# Mutating a two-helix minibinder against a Streptomyces DUF222 protein

The starting design was a 63-residue minibinder whose two helices lay against a largely helical face of its target, a DUF222 domain-containing protein from Streptomyces.

Target sequence: MTQLGPLADIDRMITTAWERPMAELEATAAQRPVEDALLRSVMRARQALIHADTTARAHQDRLHALTSPGVIASFDLDRITTSANALRVATAEADMAMRAITYLVDSRELADQAGRVSPGRVQAAVARSVPESMRGVEANHDSAALPPPASPHPSPEPPRR

Starting binder: MSEKEKYLEELKEQLVRLEEFQGVLDEYEEATGNGNSDLIKSLRAAVEAVRKEVLEEIEALKA

This is the structural model for those sequences.
């Protein structure tokens, strides 16, 4: 993990948002992908990032080898060009994957913070957990917020302001 | 700022970020030609789902 820590930073972001270790998140996304569609999308993007990073390193190493001799043969110029383009494409994919993960994680955190919902819990229990077990509080805040009834307050509409 | 107003601002910010991310996908497709990969299709579907939820929530706050 050598470049500027993108996978490590990404993994920290993901595990912080879902509050679970990466191995558990990987298992969940593989075994029950319908349960948390956002996690599934994040983990697909993470896999694309890992693949792109591996591809980029391979072509970087190949470019190093192709350019190490003191005289570069004309025949090797095509190989250099091919690997440079492959490196460029892999780098673009890694950048896109990192931005996707960041966007998706940020989207989850905003929804969680505002509605106390966890999309990651596709369980979306949220969607409907108004239980009696939690006496409603019409929260619109963190703690206990639970939207009742059918969401009583119907969802997001605490007109009480 | 009231809680409702704060939530509305967060939703609007999320729309801005969503549009920025749509631009990232567009740039990637233009630069690489890889717009039809399963990953890109999945990401565009996720973006549309988020957009729909956010717009519905904004409308609900107006009602």
């Amino acid at each position: 993990m050598t470049q500027l820590g993108p996978l490590a930073d990404i993994d920290r972001m993901i595990t912080t948002a879902w509050e679970r270790p990466m191995a558990e998140l990987e298992a969940t996304a593989a075994q029950r992908p319908v349960e948390d569609a956002l996690l599934r999308s994040v983990m697909r993007a993470r896999q694309a990032l890992i693949h792109a990073d591996t591809t980029a390193r391979a072509h970087q190493d190949r470019l190093h080898a192709l350019t190490s001799p003191g005289v570069i043969a004309s025949f090797d110029l095509d190989r250099i060009t091919t690997s440079a383009n492959a490196l460029r494409v892999a780098t673009a994919e890694a950048d896109m994957a990192m931005r996707a993960i960041t966007y998706l994680v940020d989207s989850r955190e905003l929804a969680d913070q505002a509605g106390r919902v966890s999309p990651g819990r596709v369980q979306a229990a949220v969607a409907r957990s108004v239980p009696e077990s939690m006496r409603g509080v019409e929260a619109n805040h963190d703690s206990a917020a639970l939207p009742p009834p059918a969401s009583p307050h119907p969802s997001p509409e605490p007109p009480r302001r | 700022m009231s809680e409702k107003e704060k939530y509305l601002e967060e939703l609007k910010e999320q729309l801005v970020r969503l549009e920025e991310f749509q631009g990232v996908l567009d740039e990637y497709e233009e630069a690489t030609g890889n717009g039809n990969s399963d990953l890109i299709k999945s990401l565009r579907a996720a973006v549309e789902a988020v957009r729909k939820e956010v717009l519905e929530e904004i409308e609900a706050l107006k009602a």

In the binder's first helix, Leu18, Phe21, Val24, Leu25 and Tyr28 covered a target strip running from Ala92 to Tyr103. Further along, binder Arg17 formed a salt bridge with target Asp106, Gln14 hydrogen-bonded to target Ser107, and Tyr7 rested on target Ala114. From the second helix, Leu39 and Ser42 met target Arg44, while Ile40 and Leu43 lay against target Met96.

All structures and binding effects here are computed, and only experiments could confirm them.

## Tyr7→Arg + Glu10→Leu + Glu20→Met

Think of this triple mutation as roughly neutral for predicted binding. Arg7 kept the tyrosine's contact with target Ala114, Leu10 only grazed target Leu110 and Ala114, and position 20 had no stable partner before or after. The binder shifted and its Gln14 gained a hydrogen bond to the backbone of target Ser107, but the starting design remained the running best.

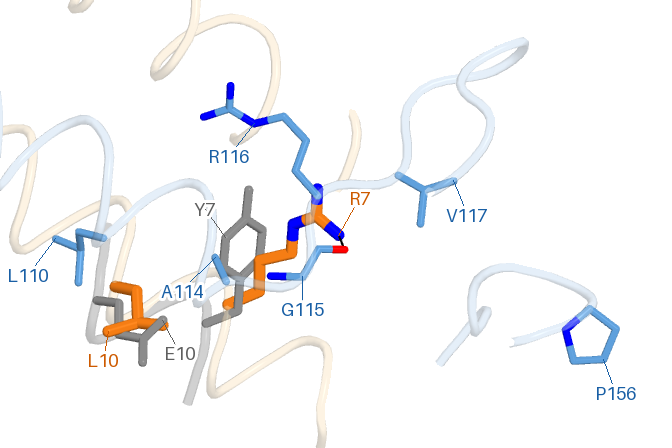
Tyr7→Arg and Glu10→Leu, with old side chains in gray, new ones in orange, and target residues including Leu110 and Ala114 in blue. Only one of the repeated predictions is pictured each time, with dashes for its possible hydrogen bonds; the discussion ignores those that don't recur across predictions.

## Glu3→Tyr

Carrying Glu3→Tyr, the binder was severely impaired in predicted binding relative to the running best. Glu3, at the start of the first helix, had no lasting target contact, yet the mutant could not be placed reliably. The contacts do not explain the loss.

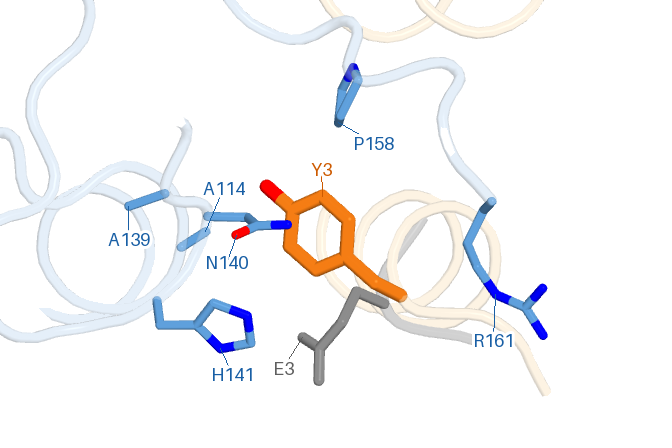
Glu3→Tyr laid onto the earlier pose, with target residues including Ala114, Asn140 and His141.

## Arg17→Gln

With Arg17→Gln engineered into the binder, the target was predicted to find it a looser partner. The salt bridge to target Asp106 disappeared, and in the shifted pose glutamine only brushed target Tyr103 and Leu110. It probably gave up an attraction without supplying enough packing in return.

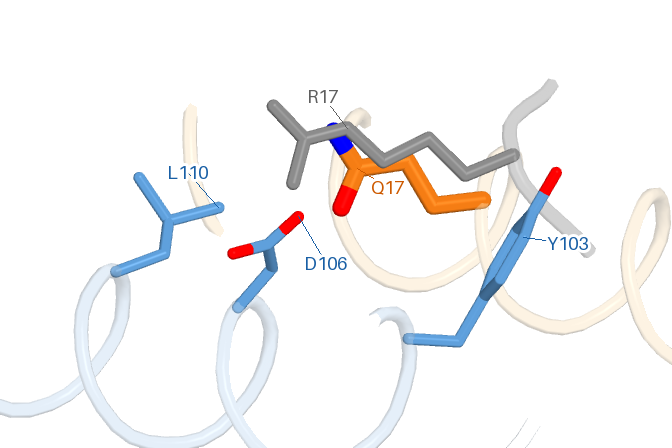
Arg17→Gln with target Tyr103, Asp106 and Leu110.

## Arg17→Lys

Computed affinity following Arg17→Lys turned out about unchanged, and the mutation was not kept. Lysine also lost the salt bridge, making only glancing contact with target Tyr103, Asp106 and Leu110. Unlike glutamine, however, it retained a positive charge, which may have preserved some attraction to the aspartate.

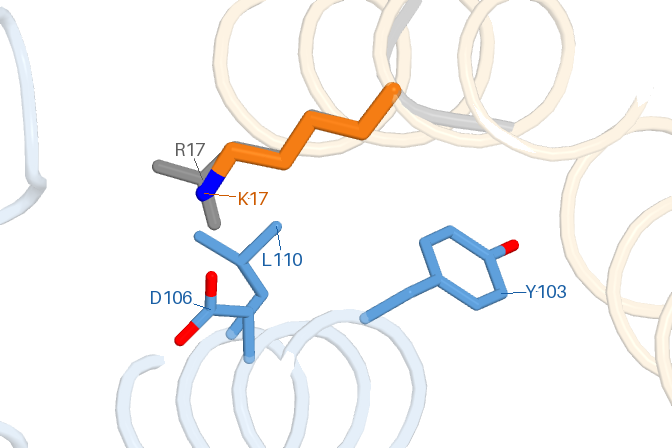
Arg17→Lys with target Tyr103, Asp106 and Leu110, the old binder laid onto the new pose.

## Ser2→Tyr

The effect of Ser2→Tyr on modelled binding was negative. This position preceded the first helix, and neither the small serine nor the aromatic tyrosine engaged the target consistently. The pose moved, but no direct contact accounts for the decline.

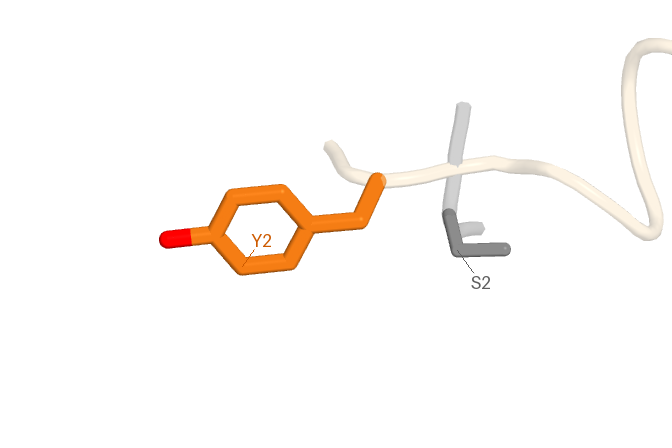
Ser2→Tyr, the old binder laid onto the new pose, with no target residue near enough to draw.

## Ser2→Asp

Think of Ser2→Asp as an essentially neutral mutation for predicted binding. Aspartate, like serine, found no regular partner on the target, although the pose again shifted. The position seemed to tolerate a small polar residue better than a large ring, and serine stayed.

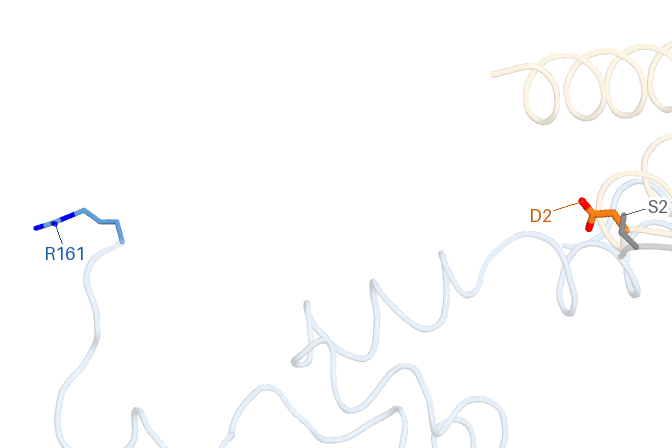
Ser2→Asp with target Arg161.

## Glu3→Met

Carrying Glu3→Met, the binder was predicted to bind less well than the running best. Neither residue held on to the target, but the binder moved: its Gln14 lost the hydrogen bond to target Ser107, while its Glu53 gained a salt bridge with target Arg128. The cost may therefore have been indirect.

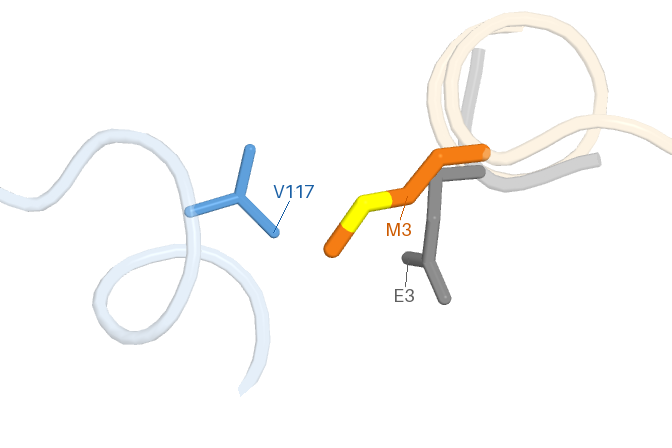
Glu3→Met with target Val117, the old binder laid onto the new pose.

## Val50→Trp

With Val50→Trp built in, the binder became a far looser partner in the prediction. Val50, on the second helix, had lightly touched target Tyr103 and Ser107, and the mutant had no dependable pose. The much larger indole ring may not have fitted at this edge of the interface.

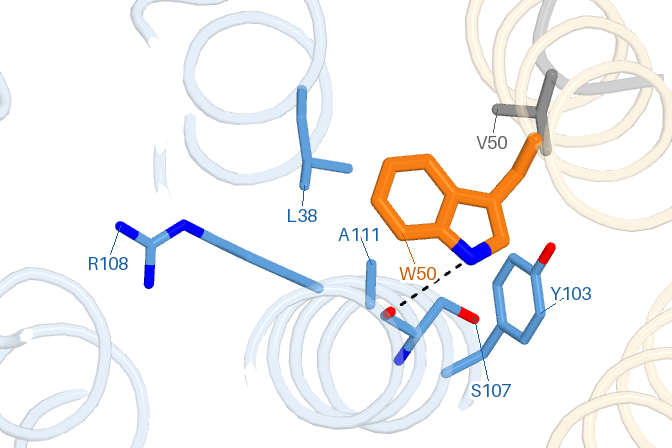
Val50→Trp with target residues including Tyr103, Ser107 and Arg108.

## Leu18→Ile

Predicted affinity following Leu18→Ile turned out lower. Leucine had packed against target Tyr103, which isoleucine scarcely reached. As the pose shifted, binder Tyr7 left target Ala114, and Gln14 lost its hold on target Ser107 and Leu110. Isoleucine branches closer to the backbone, so shape rather than size probably made the difference.

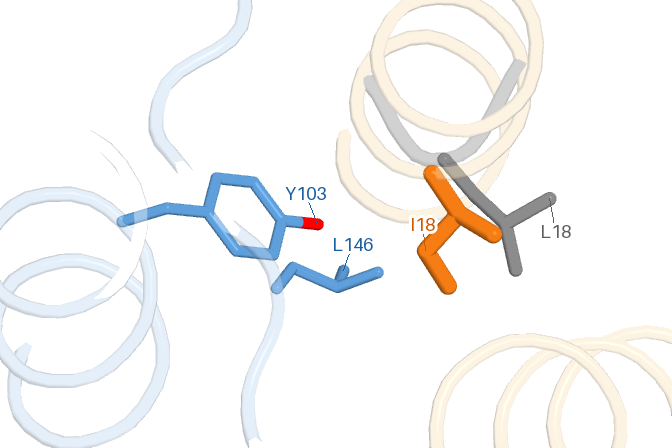
Leu18→Ile with target Tyr103 and Leu146, the old binder laid onto the new pose.

## Gln14→His + Val24→Ile + Ala60→Ser

The effect of these mutations on computed binding was strongly negative. Gln14 had hydrogen-bonded to target Ser107, Val24 had nestled against target Met96 and Arg99, and Ala60 had no stable contact. No trustworthy pose emerged for the mutant. Altered hydrogen bonding at 14 or extra bulk at 24 could have been responsible, but the mutations were not separated.

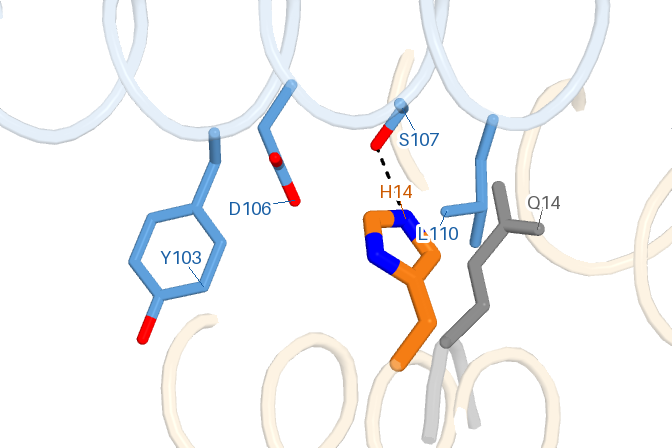
Gln14→His with target Tyr103, Asp106, Ser107 and Leu110.

## Glu10→Lys + Gln14→Asn + Val24→Leu

Think of this combination as a major downgrade to predicted binding. It reversed the charge at an unengaged position, shortened the amide side chain that reached target Ser107, and enlarged the residue against target Met96 and Arg99. The mutant's placement was uncertain, and no single mutation can take the blame.

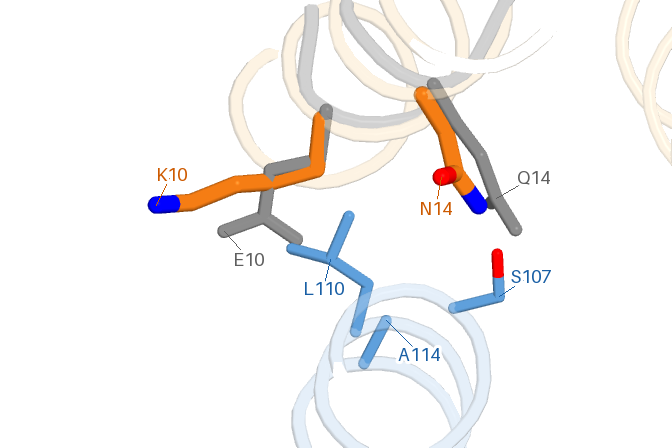
Gln14→Asn and Glu10→Lys laid onto the earlier pose, with target Ser107, Leu110 and Ala114.

## Ser42→Tyr

Carrying Ser42→Tyr, the binder fell far below the running best in modelled binding. Serine had both touched and hydrogen-bonded to target Arg44, whereas the mutant found no convincing pose. Tyrosine keeps a hydroxyl but carries it beyond a rigid ring, which perhaps could not be accommodated there.

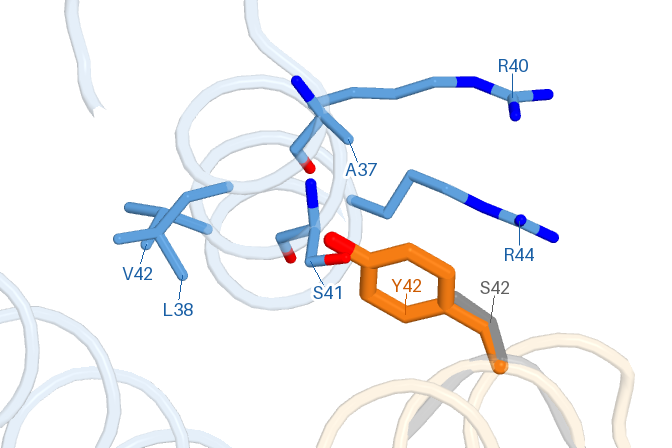
Ser42→Tyr laid onto the earlier pose, with target residues including Arg40, Ser41 and Arg44.

## Tyr7→Arg + Glu10→Leu + Ser42→Glu

With these mutations engineered in, the target was predicted to find the binder a much tighter partner. Where serine had engaged only target Arg44, Glu42 formed salt bridges with Arg40 and Arg44 and a hydrogen bond to Ser41. Binder Arg7 still lay on target Ala114 and added hydrogen bonds to Gln113 and the Leu110 backbone, despite the like charge of target Arg116 nearby. Binder Leu10 skimmed target Leu110 and Gln113.

In the shifted pose, binder Glu20 engaged target Tyr103 as Leu18 left it, and Phe21 reached target Leu104. The mutations at 7 and 10 had been neutral alongside Glu20→Met, which suggests that an acid facing the target's arginines mattered, although Ser42→Glu was never tested alone. All three were carried forward in the new running best.

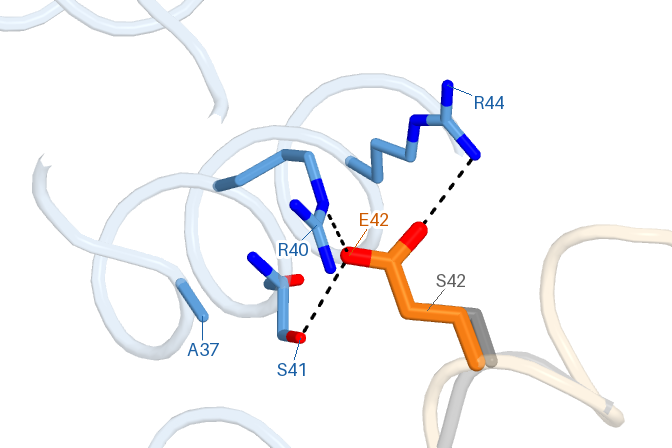
Ser42→Glu with target Ala37, Arg40, Ser41 and Arg44.

## Gln14→Asn + Leu39→Asn + Ala46→Met

Computed affinity following this triple mutation turned out far lower. Gln14 had engaged target Ser107 and Leu110, Leu39 had leaned on target Arg44, and Ala46 had grazed target Ser41 and Leu104. The mutant lacked a reliable pose. Shorter reach at 14, lost nonpolar packing at 39 and crowding at 46 were all possible causes.

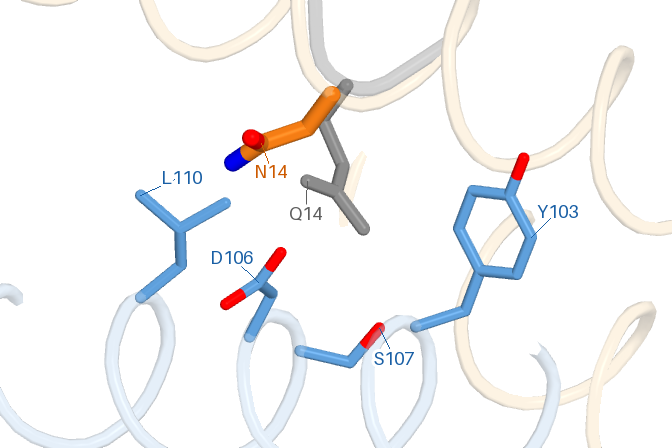
Gln14→Asn laid onto the earlier pose, with target Tyr103, Asp106, Ser107 and Leu110.

## Glu20→Asn

The effect of Glu20→Asn on predicted binding was negative. In the running best, glutamate lay against target Tyr103 and hydrogen-bonded to it. Asparagine, shorter and uncharged, did neither, and binder Phe21 also lost target Leu104. A position that was idle in the starting design had apparently become useful in the new pose.

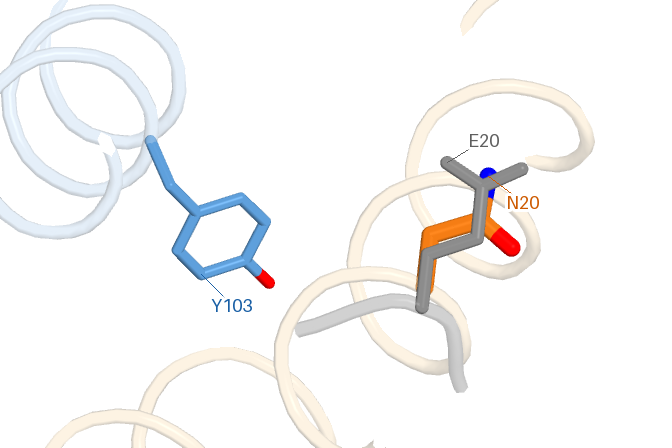
Glu20→Asn with target Tyr103.

## Arg7→Phe + Glu42→Leu + Glu53→Gln

Think of this set as a steep downgrade to modelled binding. Phe7 still touched target Ala114, and Leu42 target Ser41 and Arg44, but the hydrogen bonds and salt bridges at those positions vanished. Gln53 traded a salt bridge with target Arg116 for contact with Ala125. The binder shifted, its Glu20 leaving target Tyr103 and its Glu57 pairing with target Arg121. The lost polar contacts probably outweighed the gains, though each mutation's share is unknown.

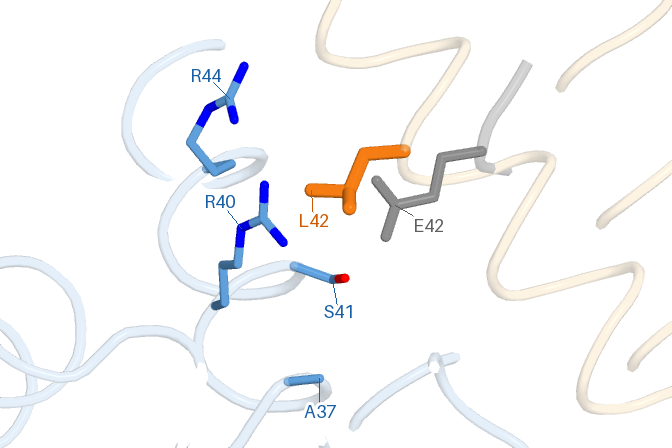
Glu42→Leu with target Ala37, Arg40, Ser41 and Arg44.

## Phe21→His

Carrying Phe21→His, the binder was greatly impaired in predicted binding compared with the running best. Phenylalanine had sat mid-interface against target Ala100, Tyr103 and Leu104, and the mutant could not be positioned with confidence. Histidine's smaller, more polar ring was probably a poor match for this hydrophobic patch.

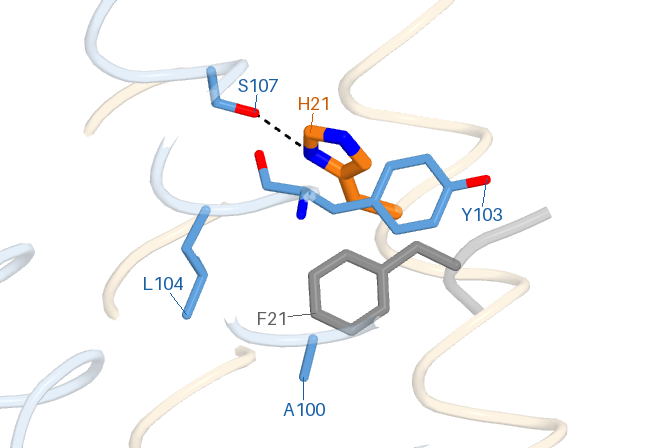
Phe21→His with target Ala100, Tyr103, Leu104 and Ser107.

## Arg17→Val

With Arg17→Val engineered in, the target was expected to find the binder a tighter partner. Valine gave up the salt bridge with target Asp106 but stayed against Tyr103 and added packing with Ser107. Binder Glu3 and Lys6 now reached target Val117, and Glu13 met target Leu110. Some contacts were lost, including the hydrogen bond from Glu20 to target Tyr103.

Compact nonpolar packing may have compensated for the missing charge where glutamine could not, although glutamine was tested in the starting design. The mutation was kept.

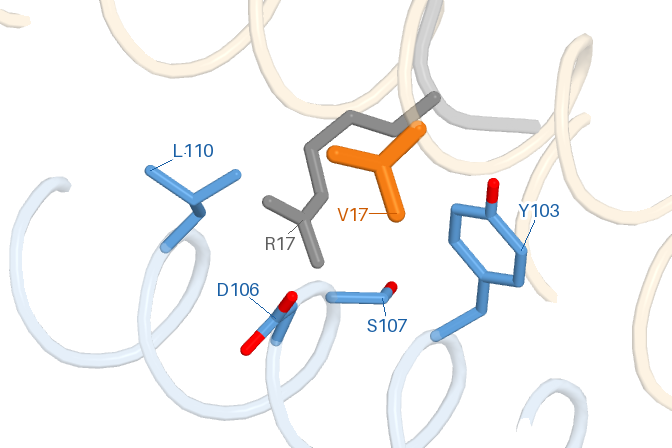
Arg17→Val with target Tyr103, Asp106, Ser107 and Leu110, the old binder laid onto the new pose.

## The final design and what this target favors

The best design overall carried Tyr7→Arg + Glu10→Leu + Arg17→Val + Ser42→Glu. It was predicted to bind far better than the start, with a confidently modelled interface.

Final binder: MSEKEKRLELLKEQLVVLEEFQGVLDEYEEATGNGNSDLIKELRAAVEAVRKEVLEEIEALKA

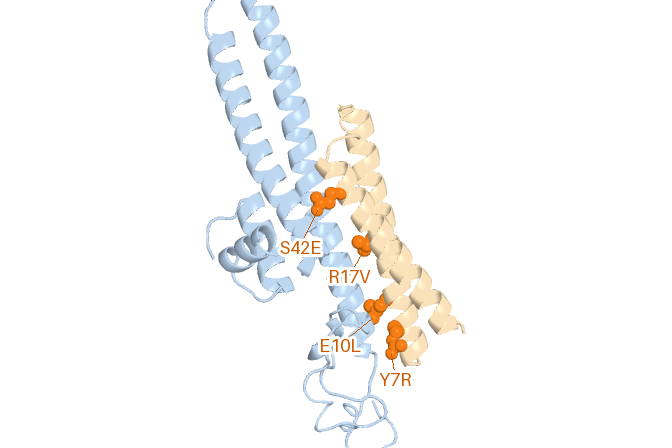
The whole final complex, with the target in pale blue, the binder in pale orange, and side chains that differ from the start as orange spheres.

The predictions favor a hydrophobic center: binder Phe21 against target Ala100, Tyr103 and Leu104, with binder Val24, Leu25, Tyr28 and Ile40 around target Met96. Beside it, they favor a compact valine at binder position 17, glutamate at 20 against target Tyr103, and glutamine at 14 to hydrogen-bond with target Ser107, though Gln14 was only ever replaced alongside other residues.

At the edges, they favor charged and hydrogen-bonding partners. In the final model, binder Glu42 paired with target Arg40 and Arg44, and Glu27 with target Arg99. Binder Arg7 hydrogen-bonded to target Ser118 and the Ala114 backbone, with binder Leu10 packed alongside.

The predictions argue against bulky aromatics at binder positions 2, 3, 42 and 50, methionine at 3, glutamine at 17, isoleucine at 18, asparagine at 20 and histidine at 21. They also disfavor stripping the charges from 7, 42 and 53 together.